The target was an esterase/lipase/thioesterase family protein from Flavobacteriaceae.

Target sequence: MTITKHIILEEKHKKPIVTDVFYTNNNTPKPVIIFCHGYKGFKDWGAWDLMAEAFASAGYFFIKFNFSHNGGTVEQPIDFPDLEAFGNNNYTKELDDLEAVIDWIYKSSEFENNLDKTNINLIGHSEVVAL

Starting binder sequence: QEFKKQMLEVFKPIREKAKESGYDKEELEELNSVLDALENILENNDGDVIEDEDGNVYAYYIDDDGVVFIFSKLKKKYQ

Predicted complex (target, then binder):
């Protein structure tokens, strides 16, 4: 199993998106799963690594990432060290981030032999924040 | 069809290994909540489904606490 953590997706006008990929490096195009963490979440919380490893072992190319304004940073992608970003987050930024991840999948030369661009599956959850 | 079955078969090993891995109560509850919602979405033909303008299909589930879970098979709009 191949695990590549801390991939930095740079966007010119946004904070970076920190991304992990989990897959079996066997040059077989695999269905892609993109996992979106919930509100006040981050990619390295709880059991998300265990879930990613299980899907990778089952023949999926698994991707999880921090939204750019989730309050994490490149240096500390866990917890919320960037409170300004956390306070400025909104759904529009999160949709733009997801689009950036999808575009990265389509343009990837490093992983192109291990993922099937025509089979991308999104898993997400979120709590609705009143206020 | 075959895709749903393959994905559902992954959930049991995830749940079993999580019990053995020393996660705390909150961590296990969050994991199981996601897996339970996905099983509901994948197994139920009566789930709520929304299609957007680009042909993407979103299946969703809302639990009793108002938490929204989404599963979507994405199609890239080509031009």
């Amino acid at each position: 199993m191949t695990i590549t953590k801390h991939i930095i997706l740079e966007e010119k006008h946004k904070k970076p998106i920190v991304t992990d990929v989990f897959y079996t490096n066997n040059n077989t195009p695999k269905p892609v799963i993109i996992f979106c963490h919930g509100y006040k979440g981050f990619k390295d919380w709880g059991a998300w690594d265990l879930m990613a490893e299980a899907f990778a072992s089952a023949g999926y190319f698994f991707i999880k990432f921090n939204f750019s304004h989730n309050g994490g940073t490149v240096e500390q992608p866990i917890d919320f060290p960037d409170l300004e970003a956390f306070g400025n987050n909104n759904y529009t930024k999160e949709l733009d981030d997801l689009e950036a991840v999808i575009d990265w999948i389509y343009k990837s030369s490093e992983f192109e032999n291990n993922l099937d661009k025509t089979n991308i599956n999104l898993i997400g959850h979120s709590e609705v924040v009143a206020l | 069809q075959e895709f749903k079955k393959q994905m559902l078969e992954v959930f049991k090993p995830i749940r079993e290994k999580a019990k053995e891995s020393g996660y705390d109560k909150e961590e296990l509850e969050e994991l199981n909540s996601v897996l339970d919602a996905l099983e509901n979405i994948l197994e139920n033909n009566d789930g709520d489904v929304i299609e957007d303008e680009d042909g993407n299909v979103y299946a969703y589930y809302i639990d009793d606490d108002g938490v929204v879970f989404i599963f979507s098979k994405l199609k890239k709009k080509y031009q």

Every structure and every effect on binding described here was a computer prediction, not a measurement.

The first mutant carried two replacements in the binder, p.Ile70Thr and p.Lys76Pro, and it ranked about level with the starting design. Position 70, in the binder's third strand, paired backbone to backbone with the target's Gly124. Threonine kept that pairing, added a hydrogen bond to the same backbone and touched the target's Val129. In the following loop, Lys76 had only grazed the target's Tyr106, whereas proline rested against Thr118. These new contacts brought no net benefit, so the starting design remained the current lead.

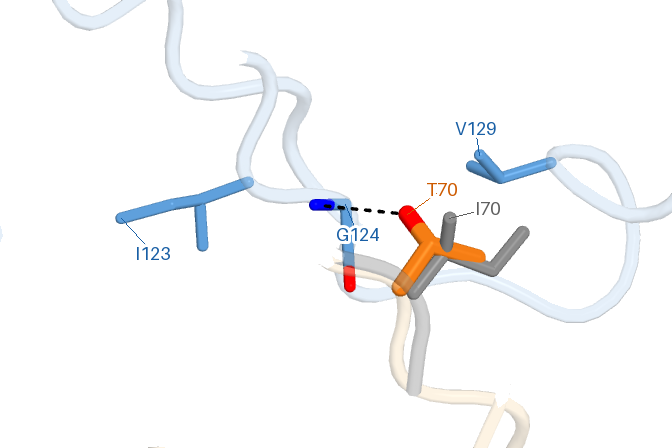
The p.Ile70Thr site, with the old side chain in gray, the new one in orange, and the target's Ile123, Gly124 and Val129 in blue. In every panel, a dashed line is a polar contact in that particular model; the text counts only contacts that most of the models share.

Next came p.Glu27Gly, p.Glu30Gln, p.Leu31Met and p.Ile70Ser, which together ranked worse. The first three sat in the binder's second helix. Glycine, having no side chain, gave up Glu27's contact with the target's Trp45. Gln30 hydrogen-bonded to that tryptophan but lost Glu30's bond to the target's His125. Met31 reached the target's Leu50 as well as Ala47 and Met51, and Ser70 added a bond to the backbone of target Gly124. Thinner cover over Trp45 may have outweighed the gains, though no single replacement could be blamed.

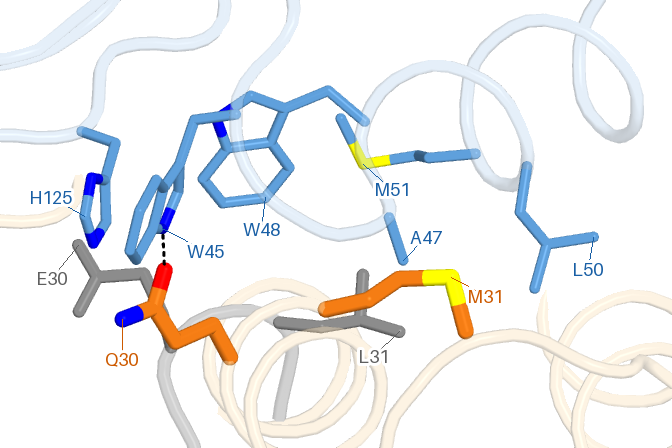
Binder replacements p.Leu31Met and p.Glu30Gln beside the target's Trp45, Ala47, Trp48, Leu50, Met51 and His125.

With p.Val10Ala and p.Tyr23Trp, the binder ranked worse than the current lead and could not be placed reliably on the target. Val10, in its first helix, had nestled against the target's Ala54, Phe55 and Ala58. Tyr23, in the loop after that helix, had covered the target's Gly46, Ala47 and Leu50. Alanine might have left a gap, or tryptophan might have been too bulky, but without a trustworthy structure both remained guesses.

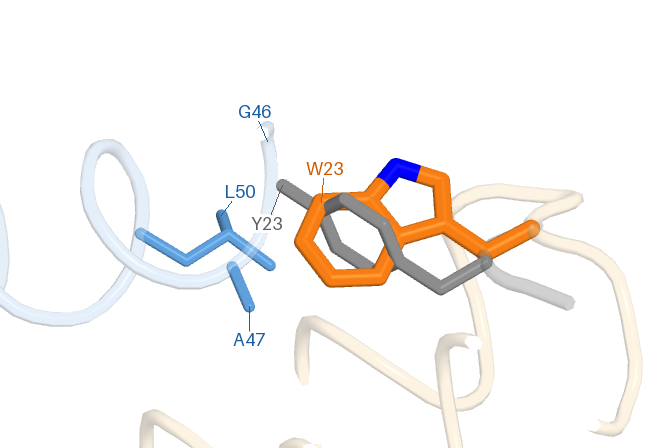
The binder's p.Tyr23Trp with target residues Gly46, Ala47 and Leu50.

The pairing of p.Glu30Thr with p.Val34Gln also ranked worse, again with an uncertain binding arrangement. In the current lead, these residues lay a helical turn apart, both touching the target's Trp48 and His125. Putting a polar amide where valine had met aromatic rings could have been costly, since a buried amide needs hydrogen-bond partners.

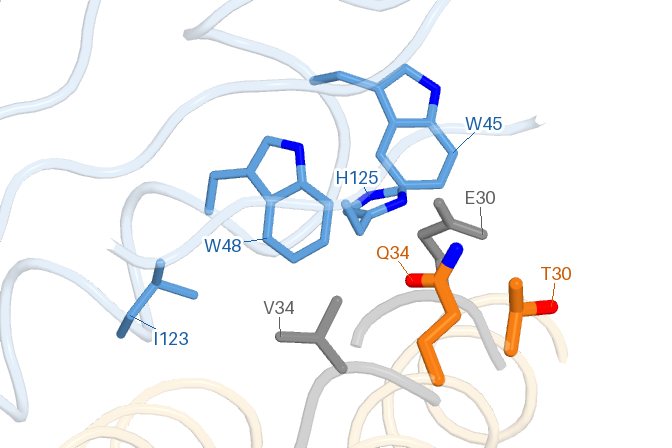
The p.Val34Gln and p.Glu30Thr mutant laid onto the earlier design's pose, near the target's Trp45, Trp48, Ile123 and His125.

When p.Glu30Thr was combined with p.Leu74Ser, the ranking was essentially unchanged, and the current lead stayed. Thr30 still touched the target's Trp45 and Trp48 but no longer reached His125. Leu74, just past the binder's third strand, had met the target's Ile102 and Ile120; serine held neither. The strand pairing shifted too, with binder Val67 replacing Val68 as the partner of target Ser126. The contacts did not explain why these losses were tolerated, but the result pointed to Gln34 as the likelier problem in the previous mutant.

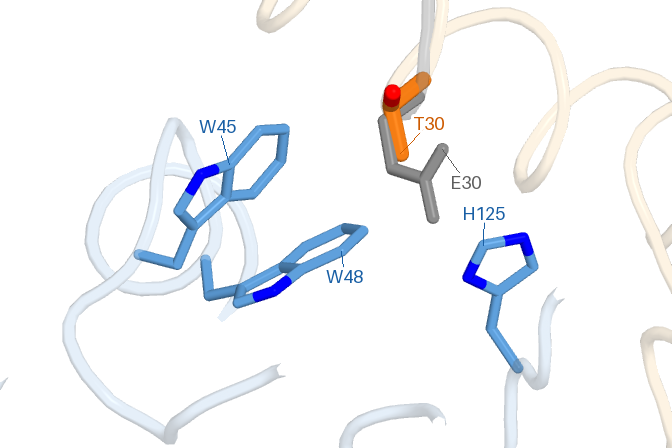
Binder position 30 with p.Glu30Thr, alongside the target's Trp45, Trp48 and His125.

A mutant bearing p.Glu26Lys, p.Glu27Asn, p.Leu31Met and p.Phe69Leu ranked worse, and its position on the target was unresolved. Both binder glutamates had lain against the target's Trp45, Leu31 against Ala47 and Met51, and Phe69 against His125. The replacements reversed a charge, removed another and took away an aromatic ring, so there were several possible causes and no way to separate them.

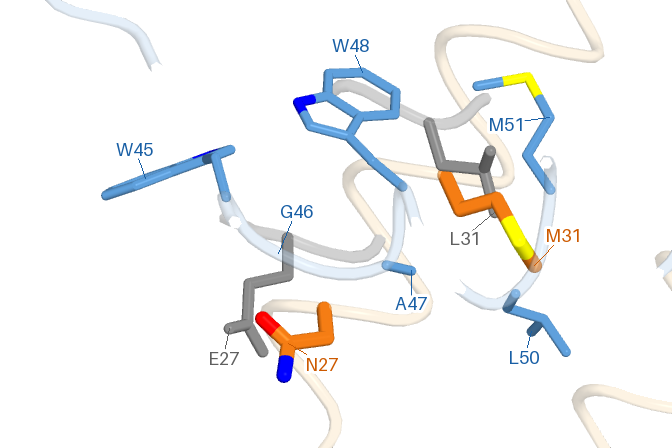
The binder's p.Leu31Met and p.Glu27Asn near target residues Trp45, Gly46, Ala47, Trp48, Leu50 and Met51.

The single replacement p.Gly47Ser ranked better and became the current lead. This position lay in a binder loop, and neither glycine nor serine made lasting contact with the target. Serine restricts a backbone more than glycine does, so it may have steadied the binder's own fold, but the contacts offered no explanation.

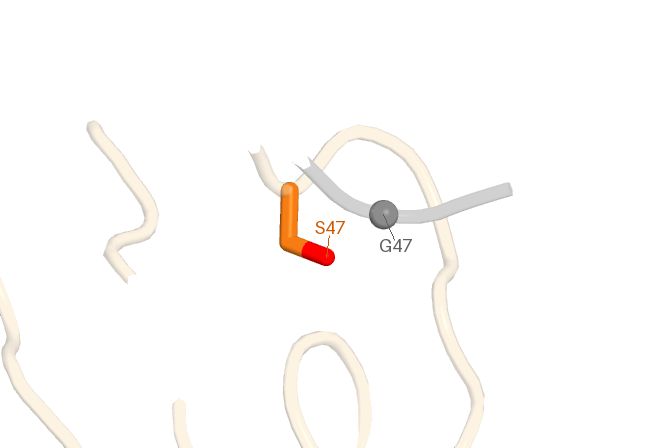
The binder's p.Gly47Ser, with no target residue close enough to be drawn.

On that background, p.Glu27Leu with p.Leu74Lys ranked worse. Glu27 had touched the target's Gly46, while leucine only brushed Ala47, and the binder's neighboring Glu26 came away from Trp45. Lys74 lost both the greasy contacts with target Ile102 and Ile120 and the backbone bond to Ile120, and the strand pairing shifted again. Because serine at 74 had been tolerated with similar losses, the cost may have come from position 27 or from lysine's charge.

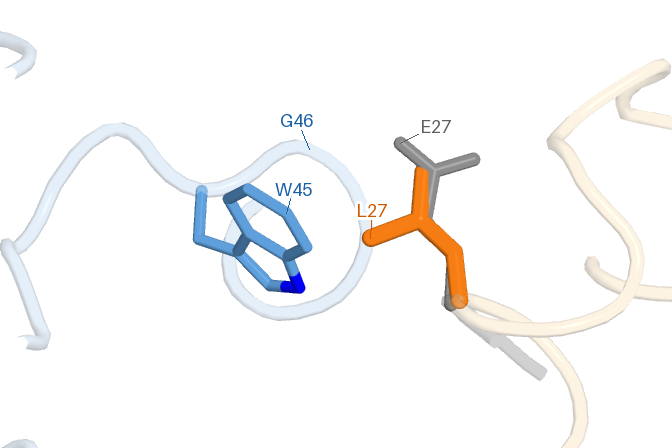
The p.Glu27Leu replacement in the binder, facing the target's Trp45 and Gly46.

Then p.Glu30Asp was tried alone, and it ranked worse than the current lead. Glutamate had lain against the target's Trp45 and Trp48; aspartate, one carbon shorter, hydrogen-bonded to Trp45 and still touched Trp48. Farther away, binder Ile70 lost its backbone bond to target Gly124, and binder Lys73 its bond to Asn119. In this setting, the local gain seemed to come at the strand's expense.

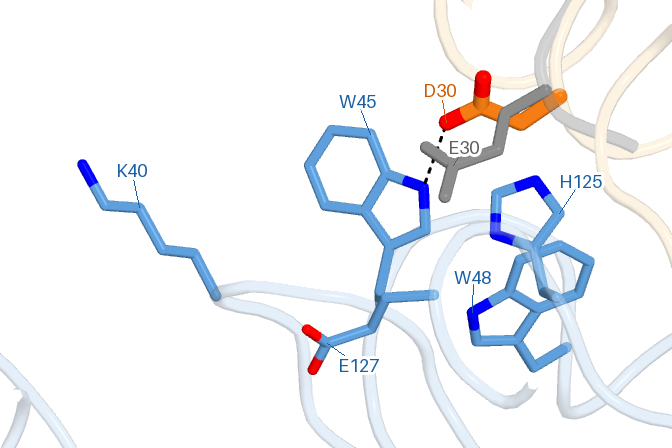
Binder replacement p.Glu30Asp among the target's Lys40, Trp45, Trp48, His125 and Glu127.

A larger residue at the same position, p.Glu30Tyr, likewise ranked worse. Tyrosine kept both tryptophan contacts and added a hydrogen bond to the target's His125. However, binder Val10 parted from target Ala58, Ile14 from Phe55, and Glu26 from Trp45. The ring may have nudged the helices out of their close fit, a cost that new hydrogen bonds elsewhere did not repay.

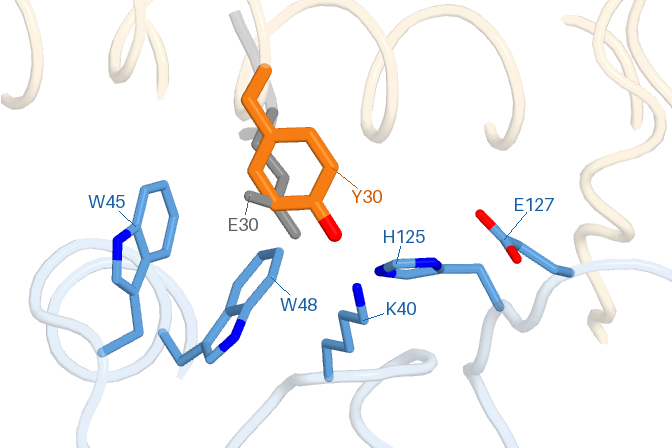
Binder replacement p.Glu30Tyr among the target's Lys40, Trp45, Trp48, His125 and Glu127.

Near the binder's C-terminus, p.Lys77Arg made no real difference to the ranking and was not kept. Neither residue engaged the target consistently, and both carry a positive charge, so there was little to change at the interface.

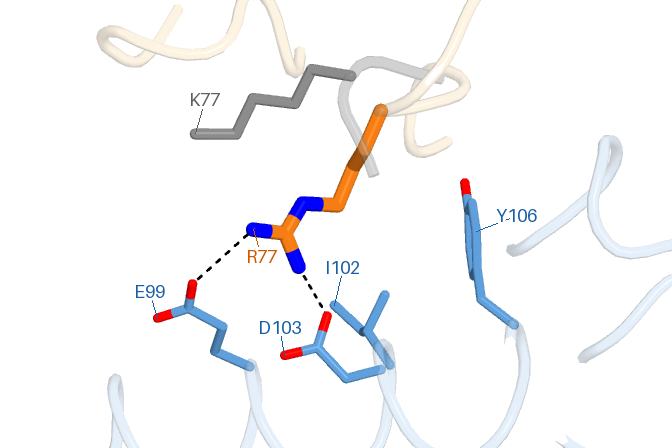
The binder's p.Lys77Arg with target residues Glu99, Ile102, Asp103 and Tyr106.

Together, p.Glu29Asp and p.Phe69Tyr ranked better, and both passed into the current lead. Position 29, in the second helix, stayed clear of the target with either side chain. At position 69, tyrosine leaned on the target's His125 just as phenylalanine had. Its hydroxyl might have suited a partly exposed site beside a polar ring, but no new contact accounted for the gain, and neither replacement was tested alone.

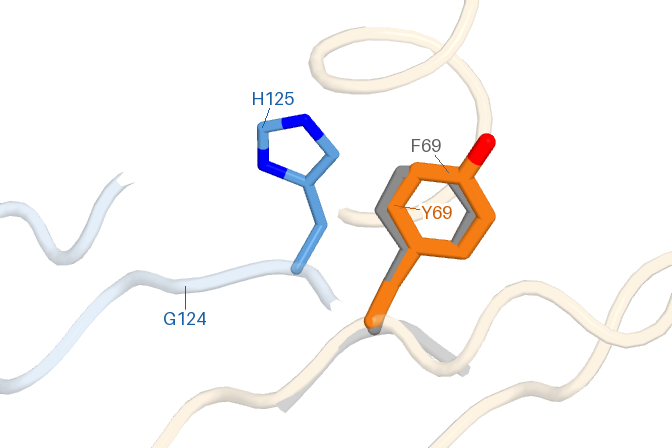
The binder's p.Phe69Tyr next to the target's Gly124 and His125.

The mutant with p.Glu30Asp and p.Ser72Ile ranked about the same as this current lead, which stayed in place. Asp30 traded glutamate's hydrogen bond to the target's His125 for one to Trp45. In the third strand, Ile72 kept serine's backbone pairing with the target's Leu122 and added a hydrophobic contact with it. Isoleucine favors strands and may have offset the cost that aspartate had shown alone, although the background had also changed.

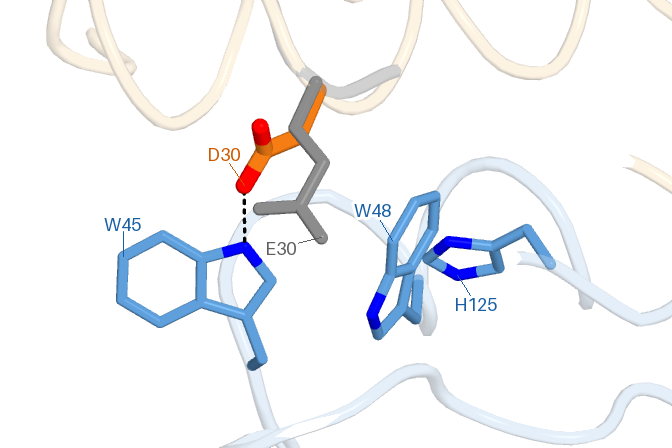
The p.Glu30Asp replacement in the binder, with the target's Trp45, Trp48 and His125.

With p.Leu31Phe alone, the design ranked worse. Phenylalanine kept leucine's contacts with the target's Ala47 and Met51 and extended to Trp48. Meanwhile, in the binder's first helix, Ile14 lost target Phe55 and Ala18 lost Leu50. The rigid ring probably took up more room than this site allowed and eased the neighboring helix away.

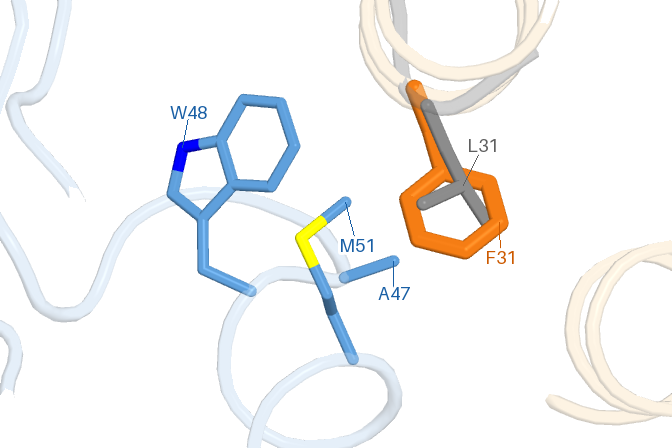
Binder replacement p.Leu31Phe against the target's Ala47, Trp48 and Met51.

The combination of p.Val10Tyr and p.Val68Ser ranked far worse. Tyr10 hydrogen-bonded to the backbone of the target's Ala54 but lost valine's contact with Phe55, and binder Ile14 lifted off both Leu50 and Phe55. Ser68 preserved the backbone pairing with target Ser126 while giving up the hydrophobic contact with Val128. Nonpolar contact was thus lost on both helix and strand, and either loss could have driven the drop.

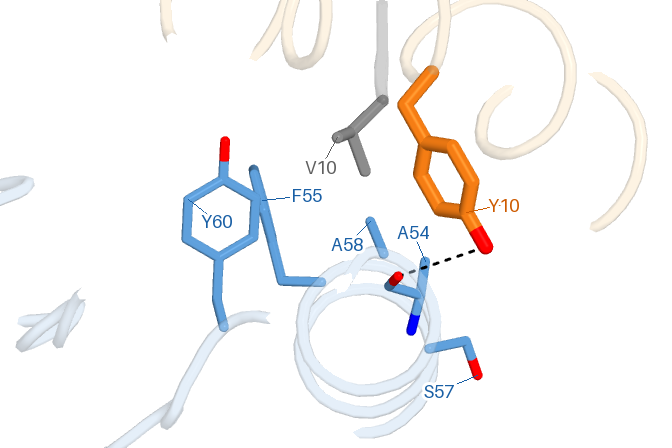
The binder's p.Val10Tyr beside target residues Ala54, Phe55, Ser57, Ala58 and Tyr60.

Another mutant joined p.Glu30Asp, p.Val34Leu, p.Ile70Thr and p.Ser72Ile, and it ranked far better, becoming the current lead with all four. Asp30 again switched its hydrogen bond to the target's Trp45, this time while touching both Trp48 and His125. Leu34 kept valine's contacts with those two residues and reached farther, to the target's Met51 and Ile123.

Along the strand, Thr70 and Ile72 retained their backbone pairing and both now touched the target's Val129. Thr70 also bonded to the backbone of target Glu127 and Val129, while Ile72 lay against Leu122. The binder's own Tyr58 and Tyr60 picked up the target's Ala130 and Val128, respectively. Better filling by leucine and a firmer hold on the target's tail plausibly worked together. Only p.Val34Leu was new, but the others had never appeared as a trio, so it could not take sole credit.

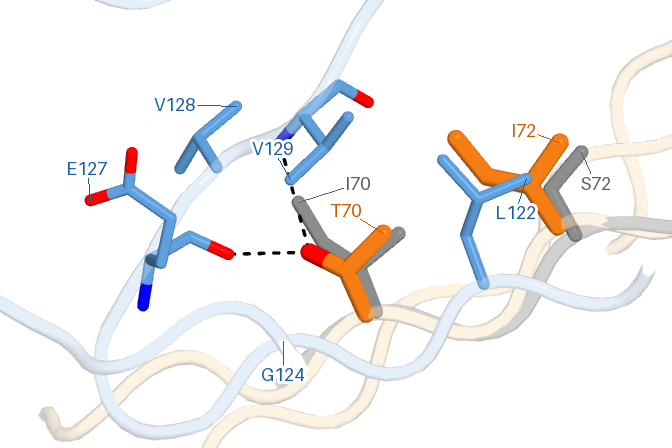
The binder's p.Ile70Thr and p.Ser72Ile with the target's Leu122, Gly124, Glu127, Val128 and Val129.

Adding p.Glu53Lys and p.Val68Leu gave a mutant that ranked worse. Position 53, in a binder loop, remained away from the target. Leu68 kept valine's backbone bond to the target's Ser126 but lost the bond to Glu127 and the contact with Val128, from which binder Tyr60 also withdrew. Valine's compact, branched shape may have fitted this strand better, though an indirect effect of the charge reversal could not be excluded.

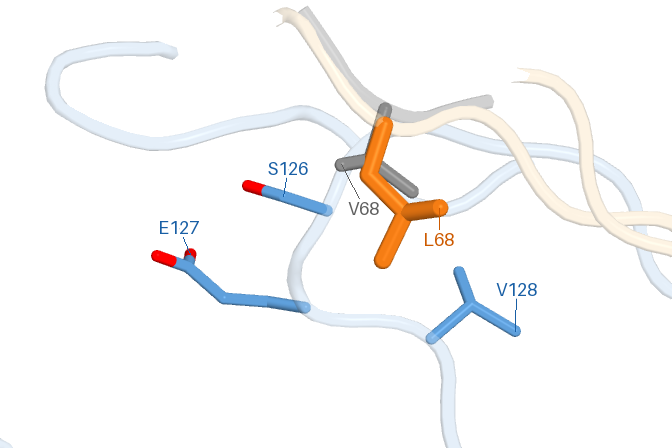
Binder replacement p.Val68Leu near the target's Ser126, Glu127 and Val128.

The best design overall therefore carried p.Glu29Asp, p.Glu30Asp, p.Val34Leu, p.Gly47Ser, p.Phe69Tyr, p.Ile70Thr and p.Ser72Ile. It ranked far better than the starting binder, and its interface was predicted with confidence.

Final binder sequence: QEFKKQMLEVFKPIREKAKESGYDKEELDDLNSLLDALENILENNDSDVIEDEDGNVYAYYIDDDGVVYTFIKLKKKYQ

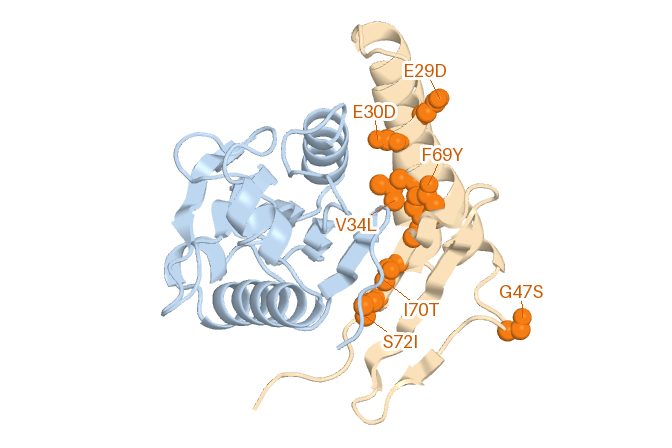
The whole final complex, with the target in pale blue, the binder in pale orange and side chains that differ from the start as orange spheres.

So what did this target want? The predictions favored a close nonpolar fit against its helical surface from Leu50 to Ala58, supplied by binder Val10, Phe11, Ile14 and Leu31, with Met7 and Tyr23 at the flanks. Around the target's Trp45, Trp48 and His125, they favored leucine at binder position 34 and an acidic residue at 30, with aspartate paying off only in combination.

They also favored a binder strand paired with the target's backbone from Ile120 to Glu127. That strand carried valine at 68, an aromatic ring at 69 against target His125, and threonine at 70 and isoleucine at 72 to hold target Val129. Leu74 capped it, though its contacts appeared less essential.

The clearest things to avoid were aromatic rings at binder positions 30 and 31. Resizing Val10 or Val68, replacing Glu27 and making position 34 polar also looked unfavorable, though each was seen only alongside other replacements. Throughout, an extra contact was no guarantee of better predicted binding, especially when it loosened the fit elsewhere.